# Nanobody replacements against a FeoA-like domain

The target was the ferrous iron transporter FeoA-like domain-containing protein from Clostridia.

Target sequence: MTLKQGKNNQTYQVLSIKTEQKLERRLEALGLTQGTHITILNNDKKGSLTAKFRGTRFALGKRIADHIEVKEVPCS

Starting nanobody, numbered sequentially along the chain: EVQLVESGGGLVQPGRSLTLSCAASGFPVSSVETGWYRQAPGKQRELVAAIGFGMLGYADSVKGRFTISRDNAKNSIYLQMNSLRPEDTALYYCAAYFLDTEKEYWGQGTQVTVSS

Predicted starting complex, target first:
């Protein structure tokens, strides 16, 4: 599934980032790497997707979110 | 010829507001990722806010209090800091990241001190 498809208040694990390579490297430098846990804070149909990872909150354009592959994370 | 010049820092009381400004030259601010970082004594530099490339981000510690914005006509980046706390005391840097060259440029920093 992609991050764009994620639900509010759910945590996912990043599997891959399928953007262009330079943007992928920049996202990784900002802390969005393979294996990172990312929590959706708001995913309205109309706006940017807001997510939290590594102590930072980002509003991501829906196009970027659709290129981030994730999997569901079991509850601990 | 890339230059970033910060201003607006100072000593303020807790609960007050400051606006930091960053005047950019040599490039349009709309063409890059721009952001504010801060470094407190004895700590590593941390991201405060960033905007660009379809992203807008804030550190959890400042969300709801700080706002980053850009003014393309003035080629400037701003950080509005409200409800300042003593833990916001730091040297604040303006930064630009060029995606196509993967180069990063920094200003000299402006000191913000929040103390009663």

All structures and binding effects here were computed rather than measured, and it would take experiments to confirm them.

## 1. P28T+D100E

The double mutant P28T+D100E ranked better than the starting nanobody. In the binder's CDR3, D100 had made a backbone hydrogen bond to K22, on a target helix. E100 kept that bond and added a salt bridge to the same lysine, plausibly because the extra methylene gave its carboxylate more reach.

Position 28, in CDR1, had no lasting contact with the target as either proline or threonine. That made D100E the easier change to rationalize, but this mutant could not separate the two. Both were carried forward in the running best.

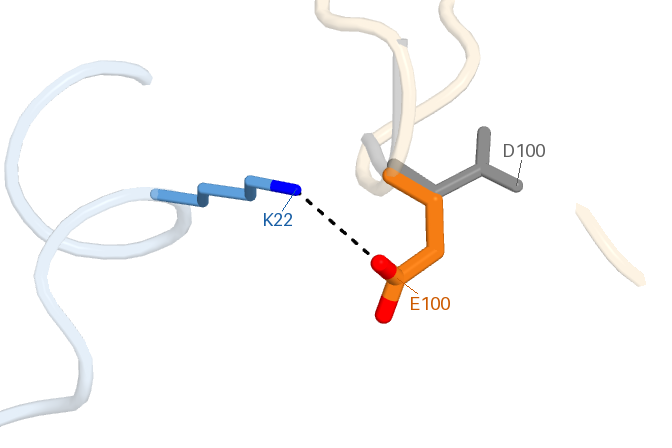
D100E beside target K22, with the old side chain in gray, the new one in orange and the target in blue. In every panel, a dashed line is a polar contact in that particular model; the text goes by what most predictions agree on, which may be fewer bonds.

## 2. E102D

E102D brought a large predicted loss. In the running best, CDR3 residue E102 lay against target K22 and formed a salt bridge with target R25. With aspartate there, the nanobody could not be placed reliably on the target, so there were no new contacts to read. Since the charge was unchanged, a reasonable inference was that the position needed glutamate's length to reach the arginine.

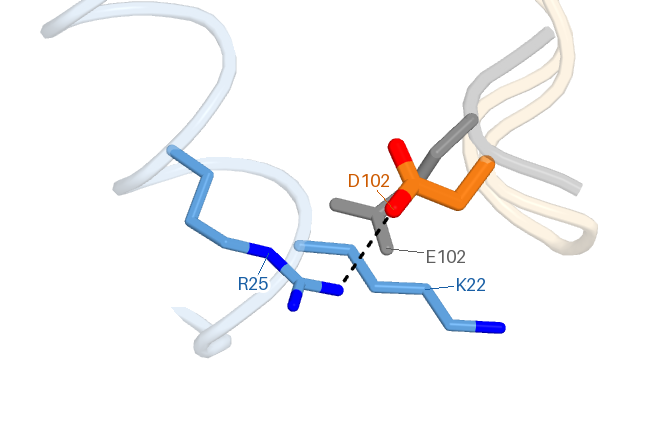
E102D shown with target K22 and R25.

## 3. L99W

The L99W mutant ranked far worse than the running best. Binder L99, also in CDR3, had nestled against target K22 and L23, where a leucine and the hydrocarbon stem of a lysine offered a small nonpolar patch. The tryptophan version gave no trustworthy binding arrangement. Its rigid double ring was probably too bulky for the space between loop and helix.

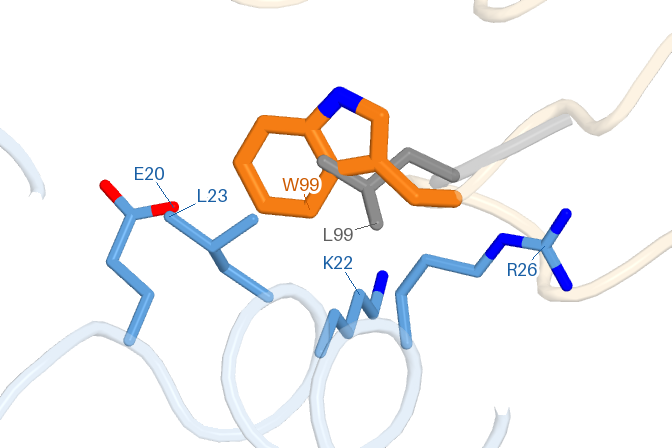
L99W among target E20, K22, L23 and R26.

## 4. L99Y

With L99Y, the design ranked worse. The tyrosine still found a place on the target helix, but it leaned on L23 and R26, whereas leucine had covered K22 and L23. A single ring seemed easier to accommodate than tryptophan, yet neither aromatic appeared to fit as well as the compact, branched leucine, which stayed.

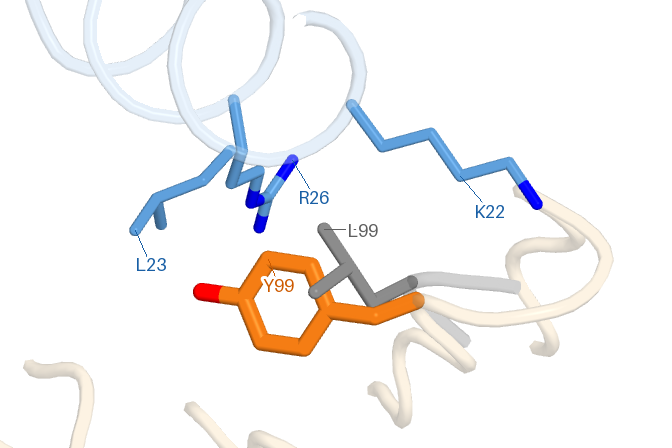
L99Y next to target K22, L23 and R26.

## 5. E104Q

E104Q gave a predicted gain and joined the running best. This CDR3 position only grazed target R26, both before and after the replacement, so the contacts did not explain the result. Removing a negative charge near an arginine might look unfavorable, but E104 had no salt bridge with it to lose.

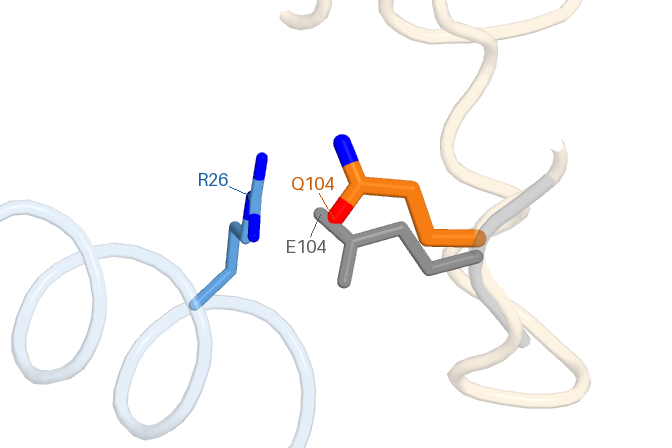
E104Q with target R26.

## 6. Y97F+E100D

Combining Y97F+E100D produced a predicted loss, and neither replacement was kept. Binder residue 97 rested against target R26 with or without its hydroxyl, and residue 100 retained its backbone hydrogen bond to target K22.

The salt bridge seen for E100 in the first mutant was already absent from the model of the running best, so no vanished contact accounted for the drop. A preference for glutamate at 100 would fit both mutants, but each had changed a second residue as well.

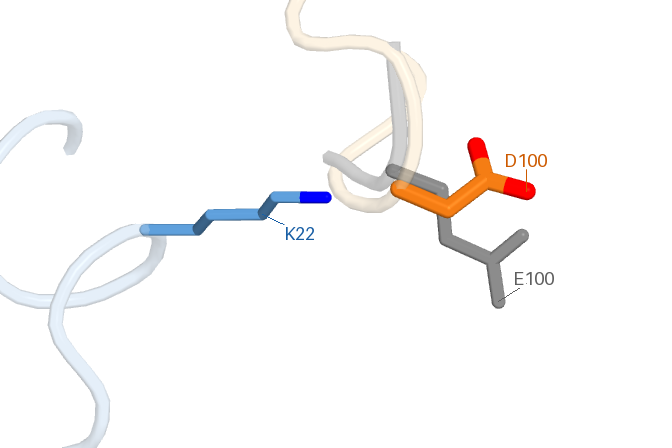
The E100D replacement alongside target K22.

## 7. G54Y

G54Y ranked worse than the running best. This CDR2 glycine made a main-chain hydrogen bond with target G61. Tyrosine preserved the bond and added contact with target I64, while the neighboring binder M55 left target L27 and met target F58.

An added contact therefore did not guarantee a better design. Glycine can adopt backbone angles that are costly for other residues, and the ring may have strained the loop or nudged M55 out of a better position.

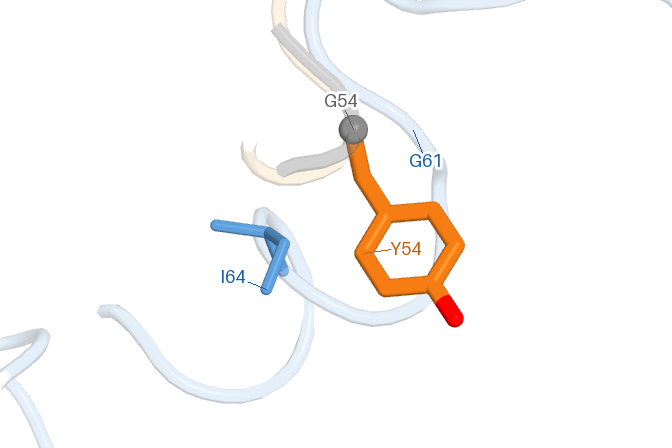
G54Y near target G61 and I64.

## 8. G57D

A large predicted loss followed G57D. Binder G57 had only brushed target R57 and F58, but it sat between binder L56 and Y58, whose backbones were hydrogen-bonded to A59 and R57 of a target strand. The mutant yielded no dependable model of the complex. Aspartate probably crowded this strand pairing and put a charge beside the nonpolar ring of target F58, where it would be poorly solvated.

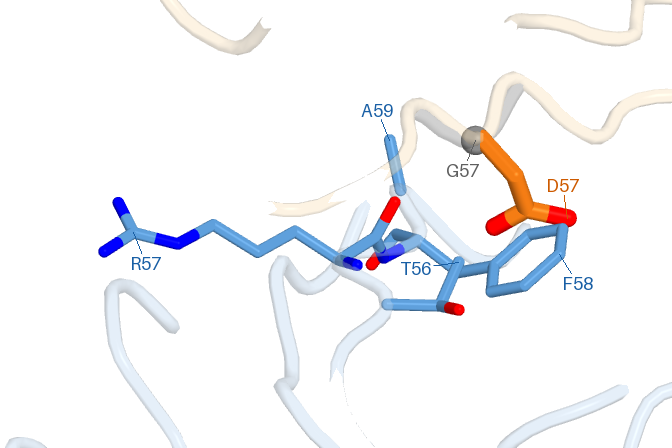
G57D laid onto the earlier design's pose, with target T56, R57, F58 and A59.

## 9. G57A

The G57A mutant ranked worse. Its new methyl group pressed against target F58, and binder M55 again traded target L27 for F58. Alanine was less damaging than aspartate, as might be expected of a small, uncharged group. Still, even a methyl seemed enough to disturb the close approach of the two backbones, and glycine was retained.

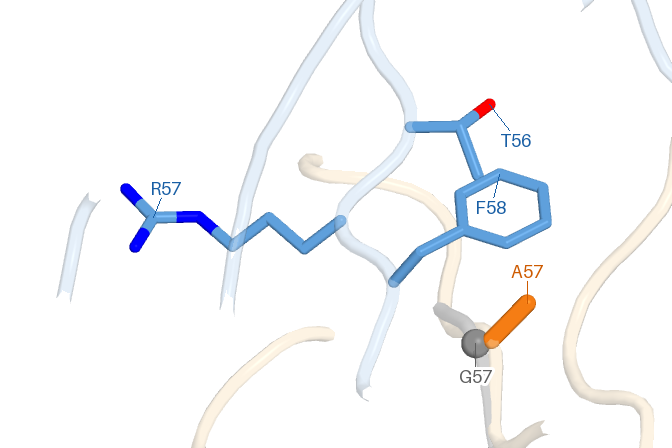
G57A with target T56, R57 and F58.

## 10. A59Y

A59Y came out as a predicted loss. At this end of CDR2, alanine made only glancing contact with target G55 and T56, and the much larger tyrosine did no more. The contacts offered no clear cause, although a bulky ring with no partner would have had little to contribute.

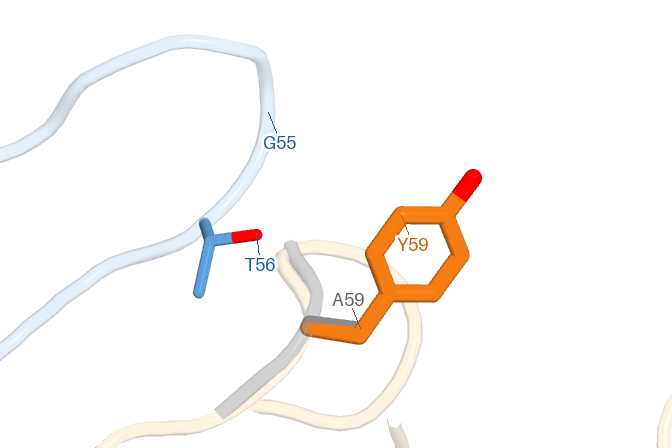
A59Y beside target G55 and T56.

## 11. F53Y

F53Y ranked far better and became part of the running best. The CDR2 residue itself hardly engaged the target: phenylalanine had skimmed target L23 and I64, and tyrosine skimmed only I64.

The new contacts appeared elsewhere, with binder M55 reaching target F58 and binder framework residue D60 settling against target T56. This suggested an indirect effect. The hydroxyl may have suited a partly exposed position and helped seat the whole CDR2 segment along the target strand, though no new hydrogen bond to the target was seen.

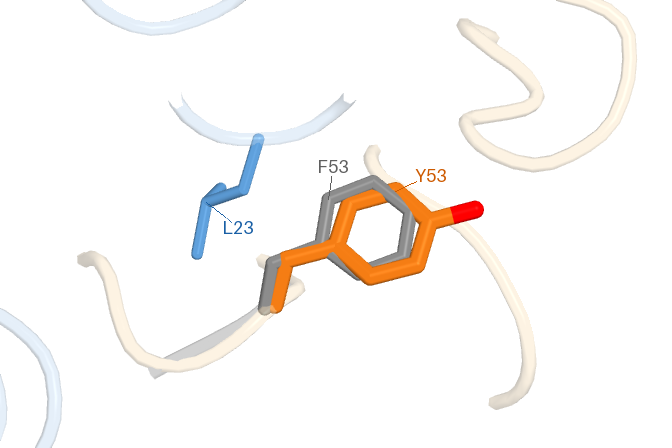
F53Y shown with target L23.

## 12. Y53F+E102P

Y53F+E102P led to a large predicted loss against the new running best. Proline at 102 gave up both the contact with target K22 and the salt bridge with target R25. Phenylalanine at 53 again lay lightly by target L23 and I64. Meanwhile, binder M55 lost target F58 and I64, and binder D60 lost target T56.

Both replacements probably hurt, since one reversed the preceding gain and the other removed a charge pair while restricting the CDR3 backbone. Their shares could not be separated.

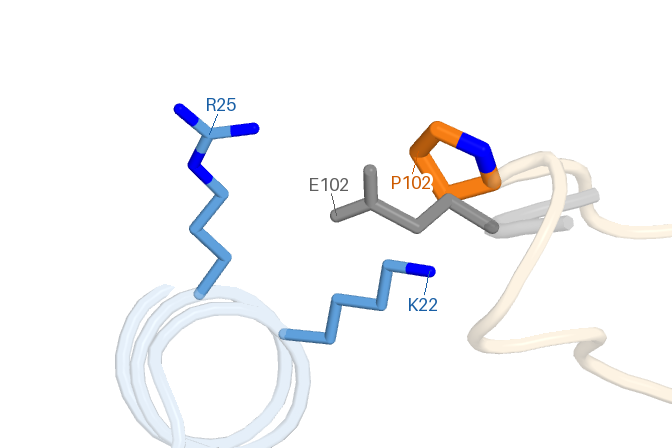
E102P next to target K22 and R25.

## 13. E102L

On its own, E102L ranked far worse. Leucine maintained the contact with target K22 but could not form the salt bridge with target R25, so nonpolar contact alone appeared insufficient. Aspartate had offered the charge without the length, and leucine offered bulk without the charge. Together with the proline mutant, they pointed to a need for a carboxylate held at glutamate's reach.

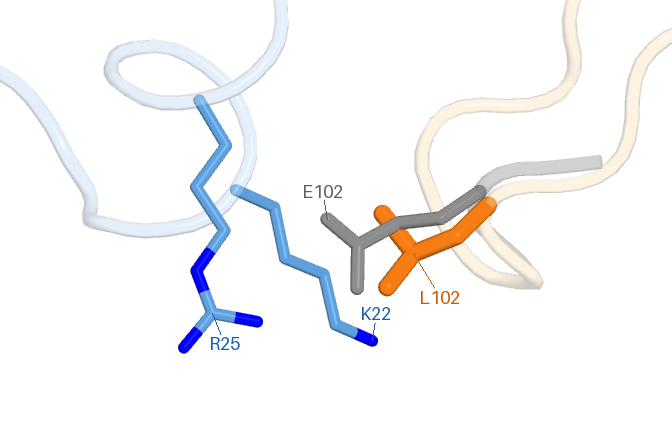
E102L with target K22 and R25.

## 14. G57A

G57A, this time in the design carrying Y53, again ranked worse. Alanine met target F58 as before, but binder framework residue L47 lost its contact with that ring, and binder M55 lost both target F58 and L60. The methyl apparently gained its contact at the expense of larger hydrophobic neighbors. A predicted loss in both backgrounds strengthened the case for leaving this position without a side chain.

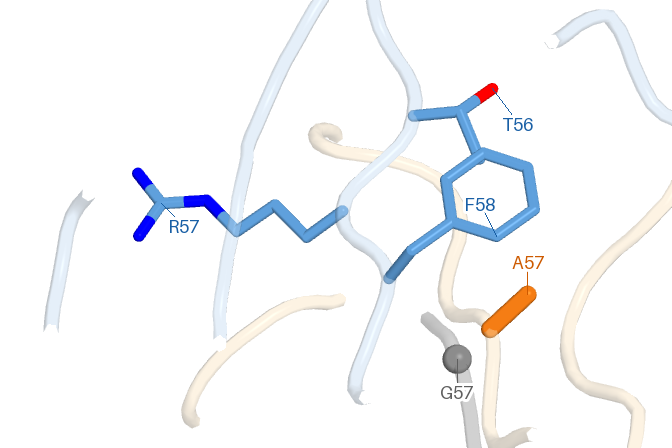
G57A alongside target T56, R57 and F58.

## 15. G54I+L56I

The pair G54I+L56I ranked far worse than the running best. The original residues had formed main-chain hydrogen bonds with target G61 and A59, respectively, and the mutant had no credible docked position. Isoleucine branches right next to the backbone, so it could have crowded either site. Replacing the glycine was the more drastic change chemically, but neither isoleucine was tested alone.

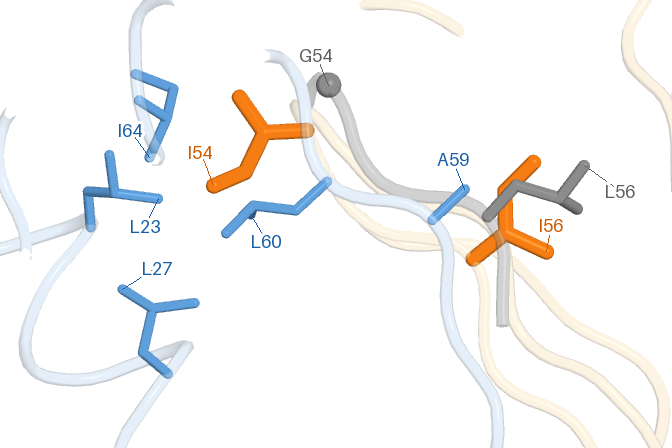
G54I+L56I among target L23, L27, A59, L60 and I64.

## 16. L56S

For L56S, the result was a predicted loss. Serine kept the backbone hydrogen bond to target A59, which required no particular side chain, but binder M55 slipped away from target I64. Leucine may have helped hold this stretch of CDR2 in shape in a way that the small, polar serine could not.

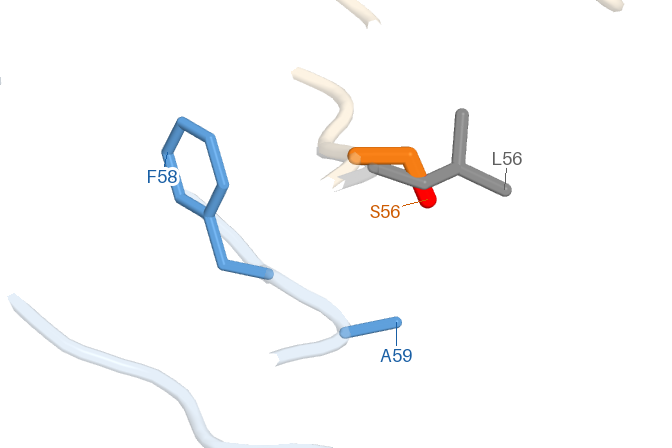
L56S near target F58 and A59.

## 17. Y97F

Y97F alone left the ranking essentially unchanged, and the running best kept its tyrosine. Either ring lay against target R26, suggesting that the aromatic surface served the contact and the hydroxyl was dispensable. This also made E100D the likelier source of the loss in mutant 6, although that comparison had been made before F53Y was added.

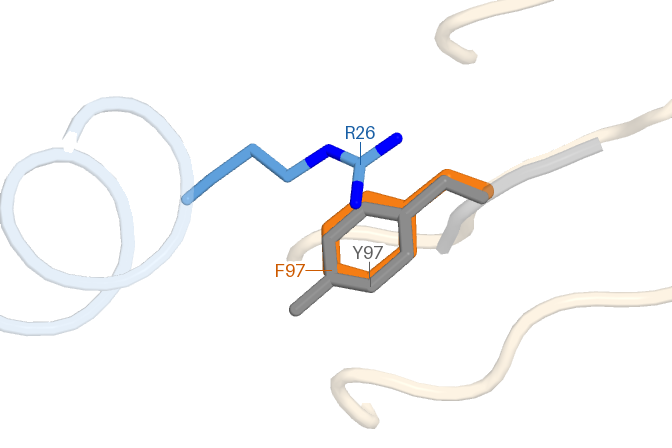
Y97F beside target R26.

## The final design and what the predictions favored

The best design overall was mutant 11, which carried P28T+F53Y+D100E+E104Q. It ranked far better than the start, and its interface was predicted with confidence.

Final sequence: EVQLVESGGGLVQPGRSLTLSCAASGFTVSSVETGWYRQAPGKQRELVAAIGYGMLGYADSVKGRFTISRDNAKNSIYLQMNSLRPEDTALYYCAAYFLETEKQYWGQGTQVTVSS

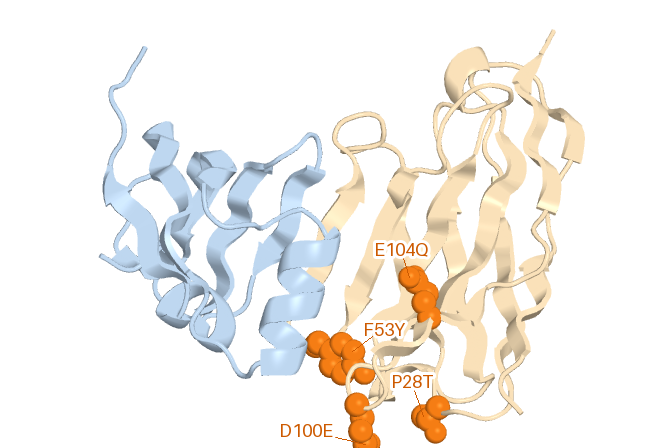
The whole final complex, with the target in pale blue, the binder in pale orange and the side chains that differ from the start as orange spheres.

Along the target strand and its flanking loops, the predictions favored close backbone pairing: binder G54, L56, Y58 and D60 bonded to target G61, A59, R57 and G55, respectively. Binder M55 supplied a flexible hydrophobic side chain among target L27, L30, F58, L60 and I64. From the framework, L47 also covered target F58, and D60 formed a salt bridge with target K52. This part of the binder ranked best with tyrosine at 53, glycine at 54 and 57, leucine at 56 and alanine at 59.

On the basic target helix, the predictions favored well-placed acids and compact packing. Binder E102 paired with target R25, while target R26 was met by the binder's E33 carboxylate, a hydrogen bond from Y37 and an aromatic ring at 97. Leucine suited binder position 99, glutamate was probably preferable at 100, and neutral glutamine outranked glutamate at the peripheral position 104.

The changes to avoid, by these predictions, were adding side chains at binder 54 or 57, placing aromatics at 59 or 99, shrinking L56 to serine, and shortening E102 or removing its charge.